Antibody substitutions against the small subunit of exodeoxyribonuclease VII

An isoleucine stands out at this site, a hydrophobic side chain on a polar N-terminal loop, beside helices rich in charged residues. It belongs to the target, the small subunit of exodeoxyribonuclease VII from Bacteria candidate phyla, possibly just one domain of that protein. All structures and binding effects here are estimated by modelling, and none has been tested experimentally.

Target sequence: MSEEQISYNEVLDELKAILEDIRDQNIDVDKLATKVKRARELINICEQRIKKAKMEVEEVIKNSSKQEVGKKERMD

Starting antibody Fv: VH: QVQLVQSGAEVKKPGASVKVSCKASGYTFTDRRMNWVRQAPGQGLEWIGWIYPSDGSTKYNEKFKGRVTMTRDTSISTAYMELSRLRSDDTAVYYCATNPGKSPRLLGYWGQGTLVTVSS VL: DIQMTQSPSSLSASVGDRVTITCKASQNVYFFLAWFQQKPGKAPKALIYSAEELESGVPSRFSGSGSGTDFTLTISSLQPEDFATYYCQQGYSLPLTFGQGTKLEIK

In silico complex, binder last:
Amino acid sequence: MSEEQISYNEVLDELKAILEDIRDQNIDVDKLATKVKRARELINICEQRIKKAKMEVEEVIKNSSKQEVGKKERMD
Amino acid sequence: QVQLVQSGAEVKKPGASVKVSCKASGYTFTDRRMNWVRQAPGQGLEWIGWIYPSDGSTKYNEKFKGRVTMTRDTSISTAYMELSRLRSDDTAVYYCATNPGKSPRLLGYWGQGTLVTVSS
Amino acid sequence: DIQMTQSPSSLSASVGDRVTITCKASQNVYFFLAWFQQKPGKAPKALIYSAEELESGVPSRFSGSGSGTDFTLTISSLQPEDFATYYCQQGYSLPLTFGQGTKLEIK
Repeated sequence: MSEEQISYNEVLDELKAILEDIRDQNIDVDKLATKVKRARELINICEQRIKKAKMEVEEVIKNSSKQEVGKKERMD
Repeated sequence: QVQLVQSGAEVKKPGASVKVSCKASGYTFTDRRMNWVRQAPGQGLEWIGWIYPSDGSTKYNEKFKGRVTMTRDTSISTAYMELSRLRSDDTAVYYCATNPGKSPRLLGYWGQGTLVTVSS
Repeated sequence: DIQMTQSPSSLSASVGDRVTITCKASQNVYFFLAWFQQKPGKAPKALIYSAEELESGVPSRFSGSGSGTDFTLTISSLQPEDFATYYCQQGYSLPLTFGQGTKLEIK
């Protein structure tokens, strides 16, 4: 399994490009549904990246709290 | 119009190194990754890695890490791929590829290819 | 690594036929998929990217569909110049990977 999936910034750039296409007054109506579906998929990827980052930050905080508590007990 | 022009064919002995060049035109060279892909005779396509021309940073396929070096010269809009410690199974056509104005991971424009032959 | 498996490995068809080539990813690649045409001695030429987007200058008889893991390239009315090998490529995860190719022969 690869460790280097498409980055958050790459996904955001794709999403911005799709939104520009949707806002174009001359957008192809037949392709609008596809572009909306793609935007939804990109948003989902962004949400997954944010959720993963939040969980990793919470794990770091938890481990730092355990280490801090252990230090106090030894010093006390 | 995007154009990628590569250096000419090379014949090398096992253990040598080869350096292939790729001159870009028709877009801002520093705006997009330059990818390298190879194709052994009668075989499929294999991604080697990419370089970001703006800062020279690279990503390599693990299969080539330790033997491949990618560089660039922004003053002449040229990317380079060097493969060292060549073996006979490195015989392939080597391509540069990029995708200006689109997702950098989908390869829209390709150079003409550079045949590298490794034989005794 | 995400494996890309094309079907069929080769096929023969007549001018005017409808041809369908499939590409299956071992993992979700969303719509980050491209299709390429390669003729002997030439570099690959992009036909479709982002699964369904036709590259500029590519005839409208070519179309792509799918998302996630299952993708299809269709040639609605085969022409003599369509004799080539076709590859899919995923762009979701590194390393970038290609299908093994589908050789299309015209009877």

Antibody residues are marked VH or VL, while unmarked residues, such as that isoleucine, Ile6, are the target's. Numbering runs sequentially along each chain and follows no antibody scheme. Each variant is compared with the parent sequence, the best design up to that point.

What happens with VH G101R and VH P104N in CDR-H3? The glycine has no steady target contact, and the proline only grazes Glu10. The variant is predicted to bind better and becomes the parent sequence. VH Arg101 forms a salt bridge with Glu14 and packs against Ala17, while VH Asn104 brushes Glu14. A long cation plausibly suits this acidic helix, though the two substitutions are not tested separately.

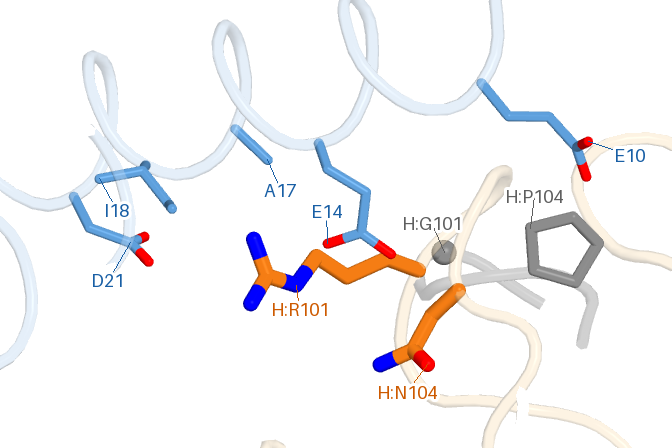
VH G101R and P104N near Glu10, Glu14 and Ala17, with old side chains gray, new ones orange and target residues blue. Dashes in these pictures mark polar contacts in a single prediction; some don't hold up in repeat predictions, and the text doesn't count them.

How do VH D31S, Y52E and P100V fare together with VL F31P? The three VH residues make no lasting contact, whereas VL Phe31 lies against Arg38, Glu41 and Leu42. The modelled interaction gets stronger, and all four are carried forward. The new VH residues also stay off the target, and VL Pro31 packs on Arg38 and Leu42. Nearby, VL Ser50 and VL Glu53 gain packing on Arg38, although VL Glu52 loses its salt bridge to it. Loop shape may matter, but no single substitution can be credited.

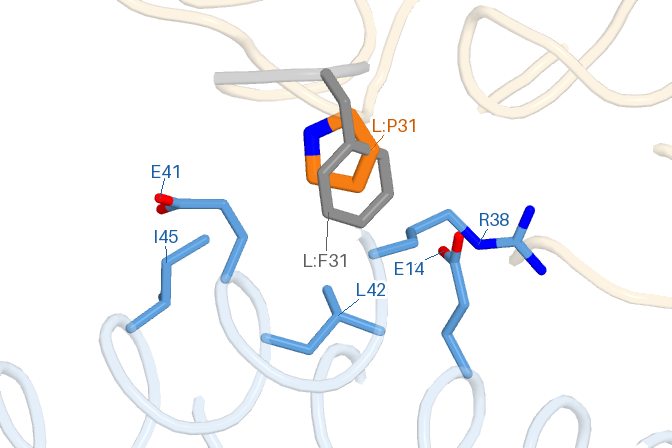
VL F31P beside Arg38, Glu41 and Leu42.

What does VH N104L do alone? In the current parent sequence, the asparagine rests on Glu10. The substitution is predicted to strengthen binding and is kept. Leucine packs on Glu14, and VH Arg101 gains packing and a salt bridge there, while also approaching the like-charged Lys35. The leucine probably covers the nonpolar stem of Glu14 and leaves its charged tip available to the arginine.

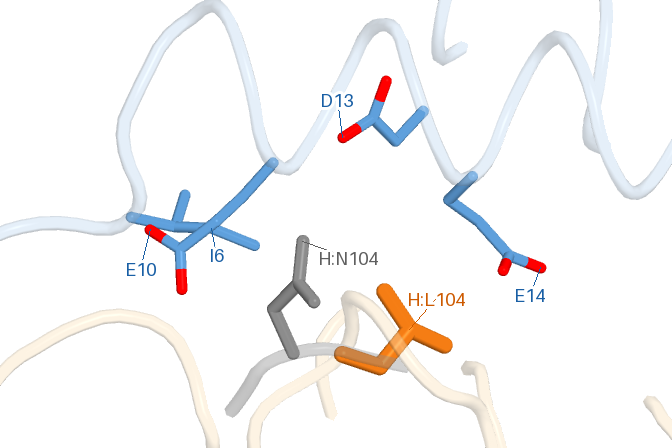
VH N104L near Glu10 and Glu14.

What comes of VH R33Y with VL Y30N, E52W and P95T? VH Arg33 pairs with Glu10, VL Tyr30 packs on Ile45, VL Glu52 now bridges to Lys37 and Arg38, and VL Pro95 skims Ser2. Predicted binding is far worse, so the parent sequence stays. The model finds no reliable placement for the variant. Removing complementary charges from both chains is a plausible cause.

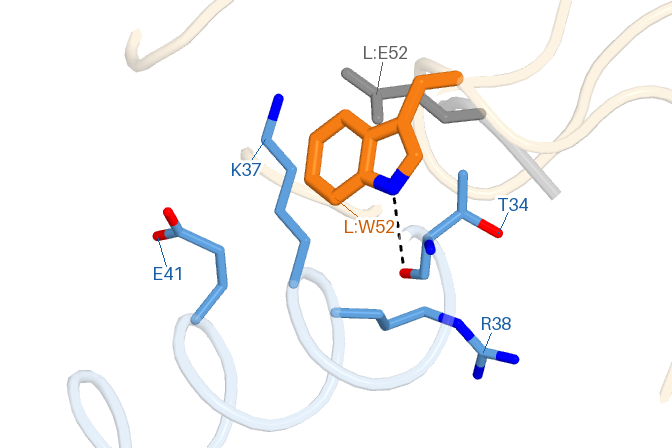
VL E52W near Thr34, Lys37 and Arg38.

And VL P31G, Y49K, L54Y and S93R? The proline sits against Arg38 and Glu41, the framework tyrosine hydrogen-bonds to Lys35, the leucine grazes Lys31, and the serine packs on Gln5. The modelled interaction gets much weaker. VL Arg93 reaches the Glu3 backbone, but the antibody shifts, VL Gly31 hardly meets the target, and VL Lys49 and VL Tyr54 hold no steady contact. VH Arg101 loses its bridges to Glu14 and Asp21. The new loop contact apparently cannot offset these losses.

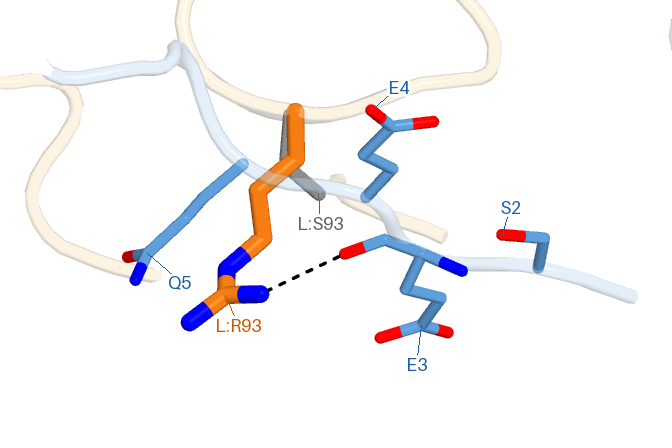
VL S93R beside Glu3, Glu4 and Gln5.

How does the pair VL E52R and S93D behave? The glutamate pairs with Lys37 and Arg38, and the serine touches Gln5. This variant is predicted to bind far worse, with no dependable bound structure. Both substitutions could bring repulsion, since arginine would face a basic patch and aspartate would lie near Glu3 and Glu4.

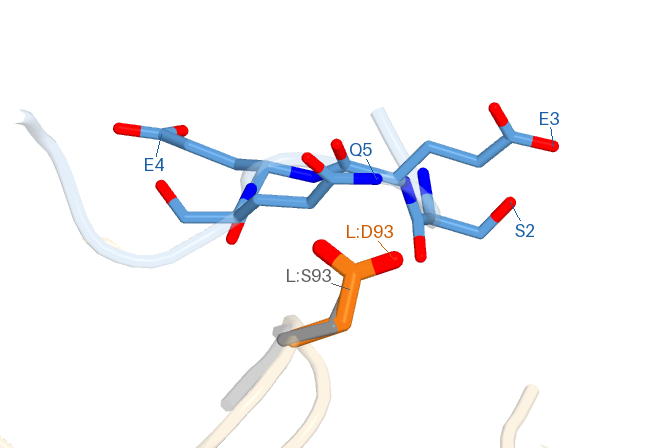
VL S93D near Glu3, Glu4 and Gln5, with the variant laid onto the parent sequence's pose.

What about VL P31S and F32I in CDR-L1? The proline contacts Arg38 and Glu41, while the phenylalanine spans Ile6, Leu42 and Ile45. Together they are predicted to weaken binding greatly. Serine hydrogen-bonds to Glu41, but isoleucine reaches only Ile6, and VH Arg101 lets go of Glu14. Hydrophobicity alone may be insufficient here without the breadth of the ring.

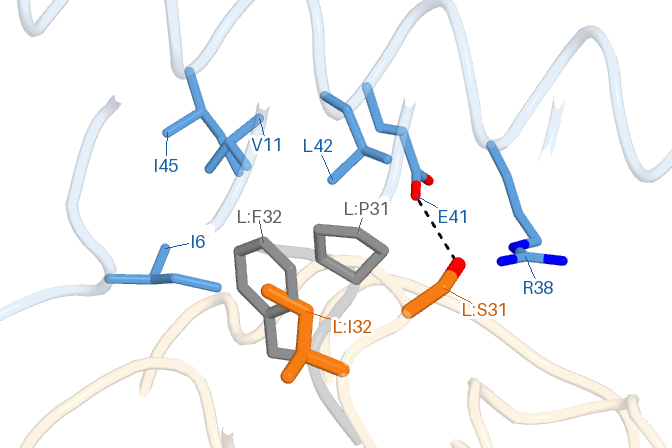
VL P31S and F32I among Ile6, Glu41, Leu42 and Ile45.

Where do VH K59G and R105W lead, combined with VL S50V and L94M? VH Lys59 bridges to Glu4. VH Arg105 bridges to Glu10, packs on Ile6 and hydrogen-bonds to the backbone of Glu4 and Gln5. VL Ser50 holds Arg38, and VL Leu94 holds Glu4, each through packing and a backbone hydrogen bond. The modelled interaction becomes far weaker. Both VL replacements preserve their contacts, but glycine loses Glu4. Tryptophan packs broadly and hydrogen-bonds to Glu10, yet lacks arginine's charge and backbone bonds. The two lost cations are the likeliest explanation.

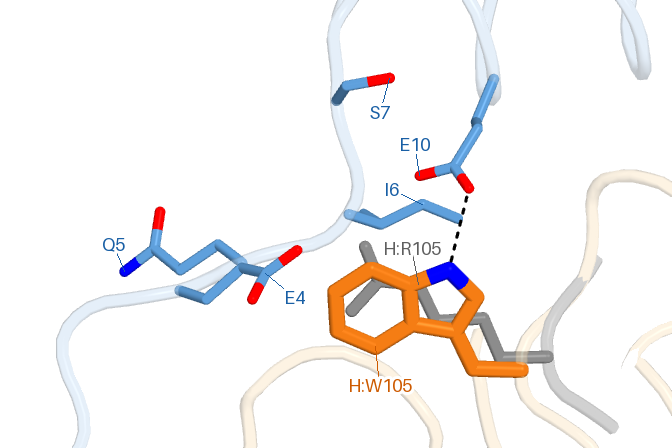
VH R105W beside Glu4, Gln5, Ile6 and Glu10.

What follows from VH R101Y with VL G91R, Y92D and L94F? The arginine bridges to Glu14 and Asp21, and the glycine just reaches Ile6. The tyrosine packs and hydrogen-bonds along Gln5 and Ile6, as the leucine does at Glu4. Binding is predicted to be much worse, and the complex cannot be modelled with confidence. Disturbing the contacts with the acidic helix and the loop at once may leave too little to position the antibody.

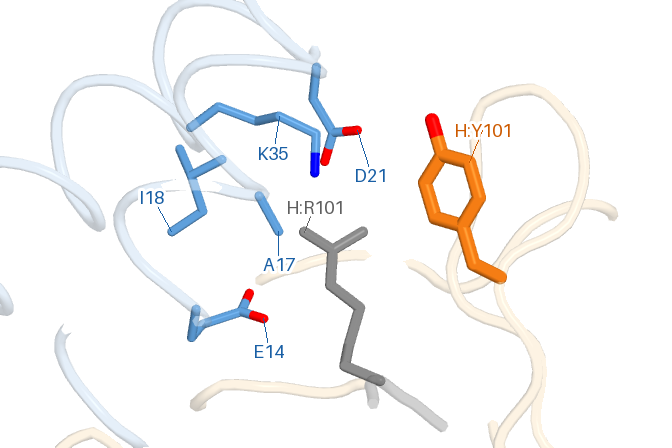
VH R101Y near Glu14, Ala17 and Asp21, with the variant superimposed on the parent sequence's pose.

How do VL P31F and F32R compare with the parent sequence? The proline rests on Arg38 and Glu41, and the phenylalanine covers Ile6, Leu42 and Ile45. The pair is predicted to weaken binding sharply. The restored VL Phe31 adds contact with Leu42. VL Arg32 keeps Ile6 and pairs with Glu14, but gives up Leu42 and Ile45, while VH Arg101 loses Glu14. The new salt bridge seems merely to replace an existing one, at the cost of hydrophobic packing.

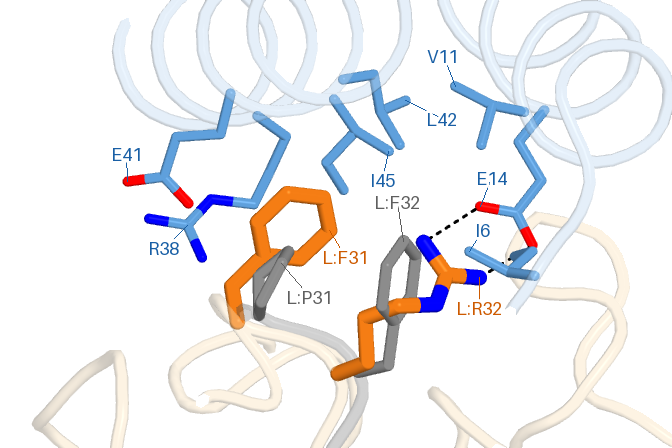
VL P31F and F32R near Ile6, Glu14, Arg38 and Leu42.

What is the effect of VH K59F and L104V with VL Y30W and L94Y? The old residues contact Glu4, Glu14, Ile45 and Glu4, respectively. The variant is predicted to bind much worse. VH Phe59 only brushes the loop, VH Val104 packs on Glu10, and VL Trp30 leaves Ile45 for Lys37, Arg38 and Glu41. VL Tyr94 retains the backbone bond. Lost salt bridges to Glu4 and, from VH Arg101, to Glu14 may outweigh the added aromatic surface.

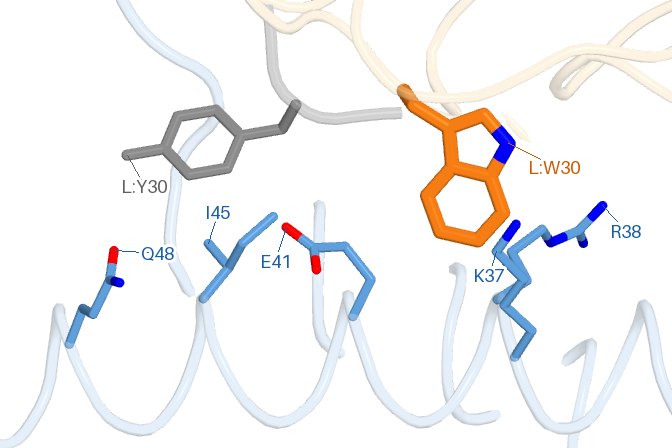
VL Y30W near Lys37, Arg38, Glu41 and Ile45.

What does VL S50G change? Serine packs against Arg38 and makes a backbone hydrogen bond with it. The modelled interaction gets weaker, though less severely than in the variants just described. Glycine scarcely touches Arg38, and VH Arg101 loses Glu14 as VH Lys102 engages Asp21. Even a small side chain may help steady CDR-L2 against the arginine.

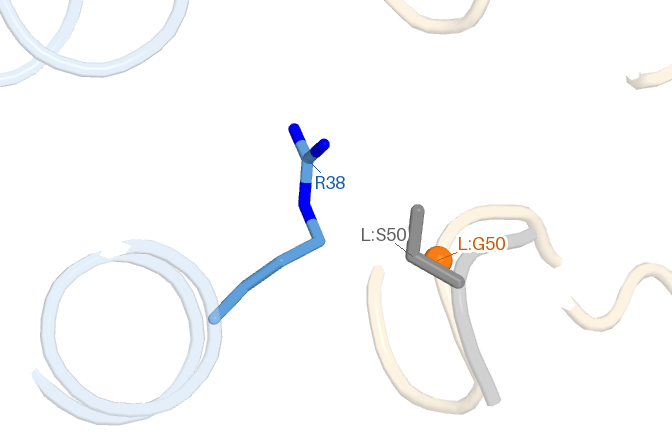
VL S50G beside Arg38.

How does VL S93K fare by itself? The serine packs on Gln5. Predicted binding gets far worse. Lysine still packs on Gln5 and forms no salt bridge with the acidic loop, while VH Arg101 parts from Glu14 and VH Ser103 from Glu10. The local contacts do not explain so large an effect.

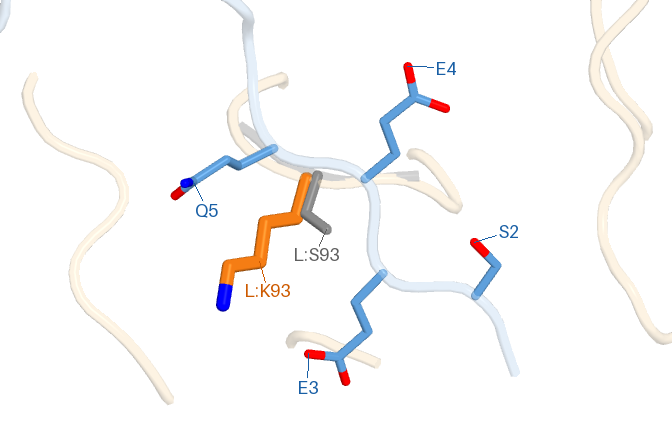
VL S93K near Glu3, Glu4 and Gln5.

What results from VL F32D alone? The ring lies across Ile6, Leu42 and Ile45. This substitution is predicted to weaken binding drastically, leaving no trustworthy pose. A short, charged side chain presumably cannot cover that hydrophobic cluster. The isoleucine and arginine variants also point to a need for the ring, but this one isolates the position.

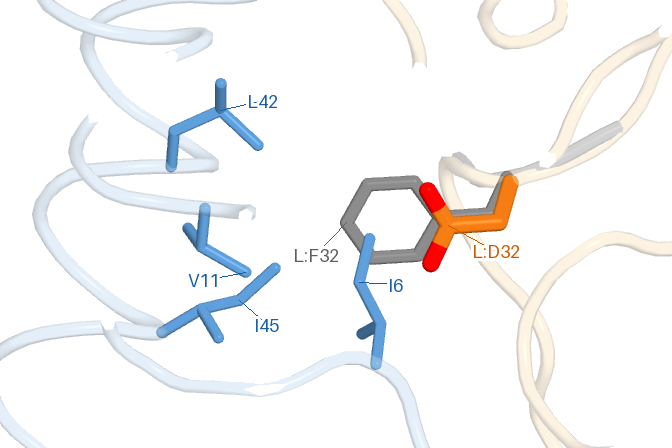
VL F32D near Ile6, Leu42 and Ile45, with the variant overlaid on the parent sequence's pose.

And VH R101Q paired with VL Y92R? The arginine engages Glu14 and Asp21, and the tyrosine lies along Gln5 and Ile6. The modelled interaction gets much weaker. Glutamine finds no steady partner, and the antibody shifts. VL Arg92 keeps the backbone bond to Ile6 and reaches Glu41 and Ile45, but abandons Gln5. That new salt bridge probably cannot replace the original contacts.

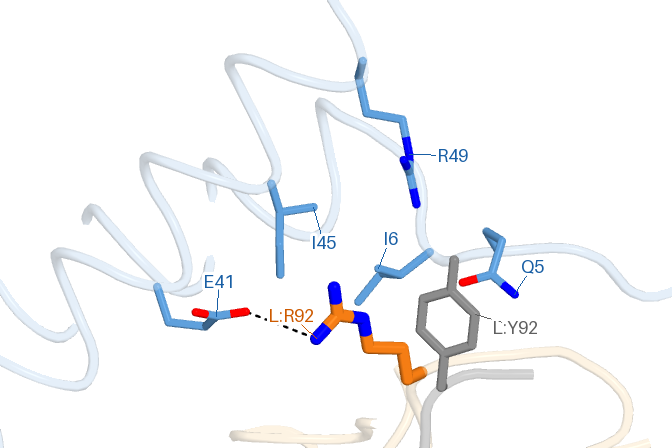
VL Y92R among Gln5, Ile6, Glu41 and Ile45.

What happens when VH S103D joins VL Y30R, F32E and Y92R? The serine packs on Glu10 and Asp13, while the three rings collectively cover Gln5, Ile6, Leu42 and Ile45. The variant is predicted to bind far worse. It adopts a different pose, in which none of the new residues holds a steady contact. Charges likely suit the hydrophobic cluster poorly, and the acidic helix may repel the aspartate.

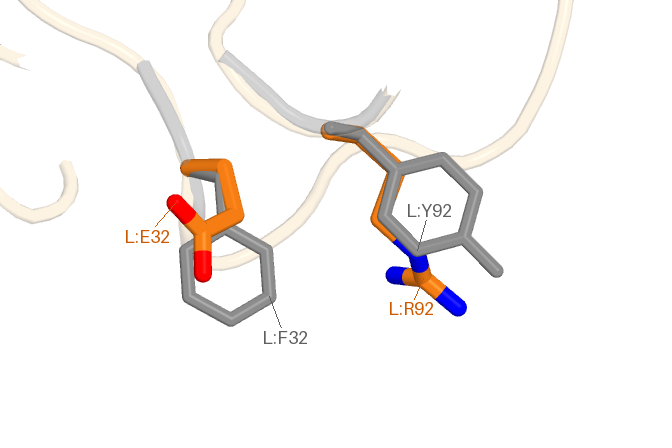
VL Y92R and F32E, with the parent antibody laid onto the new pose and no target residue near enough to draw.

What does VL S50T do? Serine provides packing and a backbone hydrogen bond at Arg38. Predicted binding is essentially unchanged, and the parent sequence is retained. Threonine preserves both contacts, although VL Tyr49 loses its hydrogen bond to Lys35. The position seems to accept an extra methyl group without profiting from it.

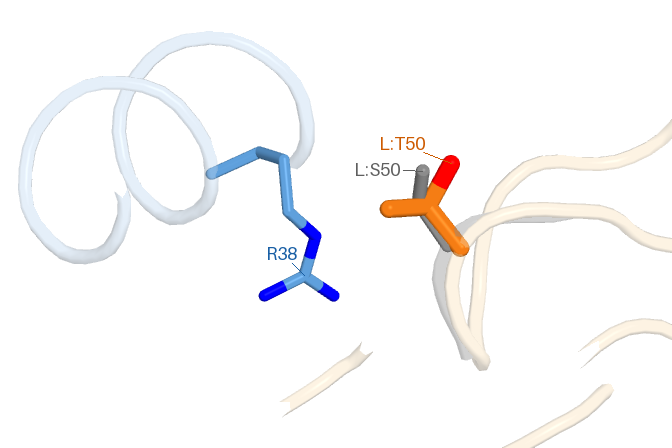
VL S50T beside Arg38.

The best design overall is the variant that introduced VH N104L. Relative to the start, it carries VH D31S, Y52E, P100V, G101R and P104L, plus VL F31P. It is predicted to bind far better than the starting antibody, with a confidently modelled interface.

Final sequence: VH: QVQLVQSGAEVKKPGASVKVSCKASGYTFTSRRMNWVRQAPGQGLEWIGWIEPSDGSTKYNEKFKGRVTMTRDTSISTAYMELSRLRSDDTAVYYCATNVRKSLRLLGYWGQGTLVTVSS VL: DIQMTQSPSSLSASVGDRVTITCKASQNVYPFLAWFQQKPGKAPKALIYSAEELESGVPSRFSGSGSGTDFTLTISSLQPEDFATYYCQQGYSLPLTFGQGTKLEIK

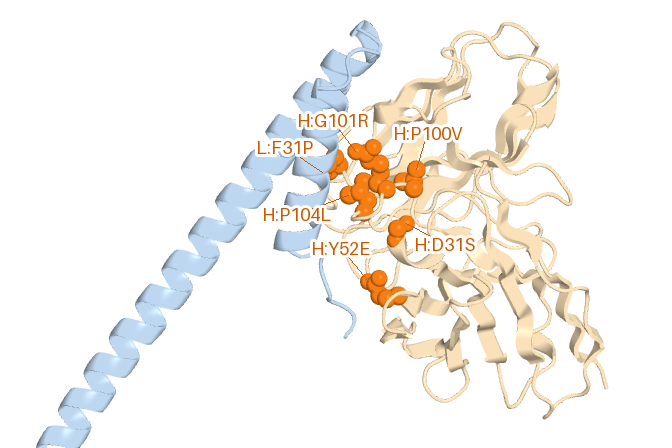
The final complex, with the target pale blue, the antibody pale orange and side chains that differ from the start shown as orange spheres.

The predictions favor a broad hydrophobic ring over Ile6, Leu42 and Ile45, supplied by VL Phe32 and flanked by VL Tyr30 and VL Tyr92. They favor cations facing the acidic residues: VH Lys59 at Glu4, VH Arg33 and VH Arg105 at Glu10, and VH Arg101 at Glu14 and Asp21, with the nonpolar VH Leu104 alongside. The basic patch of Lys35, Lys37 and Arg38 is matched by VL Glu52 and VL Glu53, with serine or threonine at VL position 50. Along the N-terminal loop, VL Tyr92 and VL Leu94 provide backbone hydrogen bonds, with the small VL Ser93 between them.

The models argue against charges on the hydrophobic cluster, lysine at VL position 93, glycine at VL position 50, and giving up existing salt bridges for bulk. Preferences at most other positions are less certain, because they rest on modelled contacts or on substitutions made together.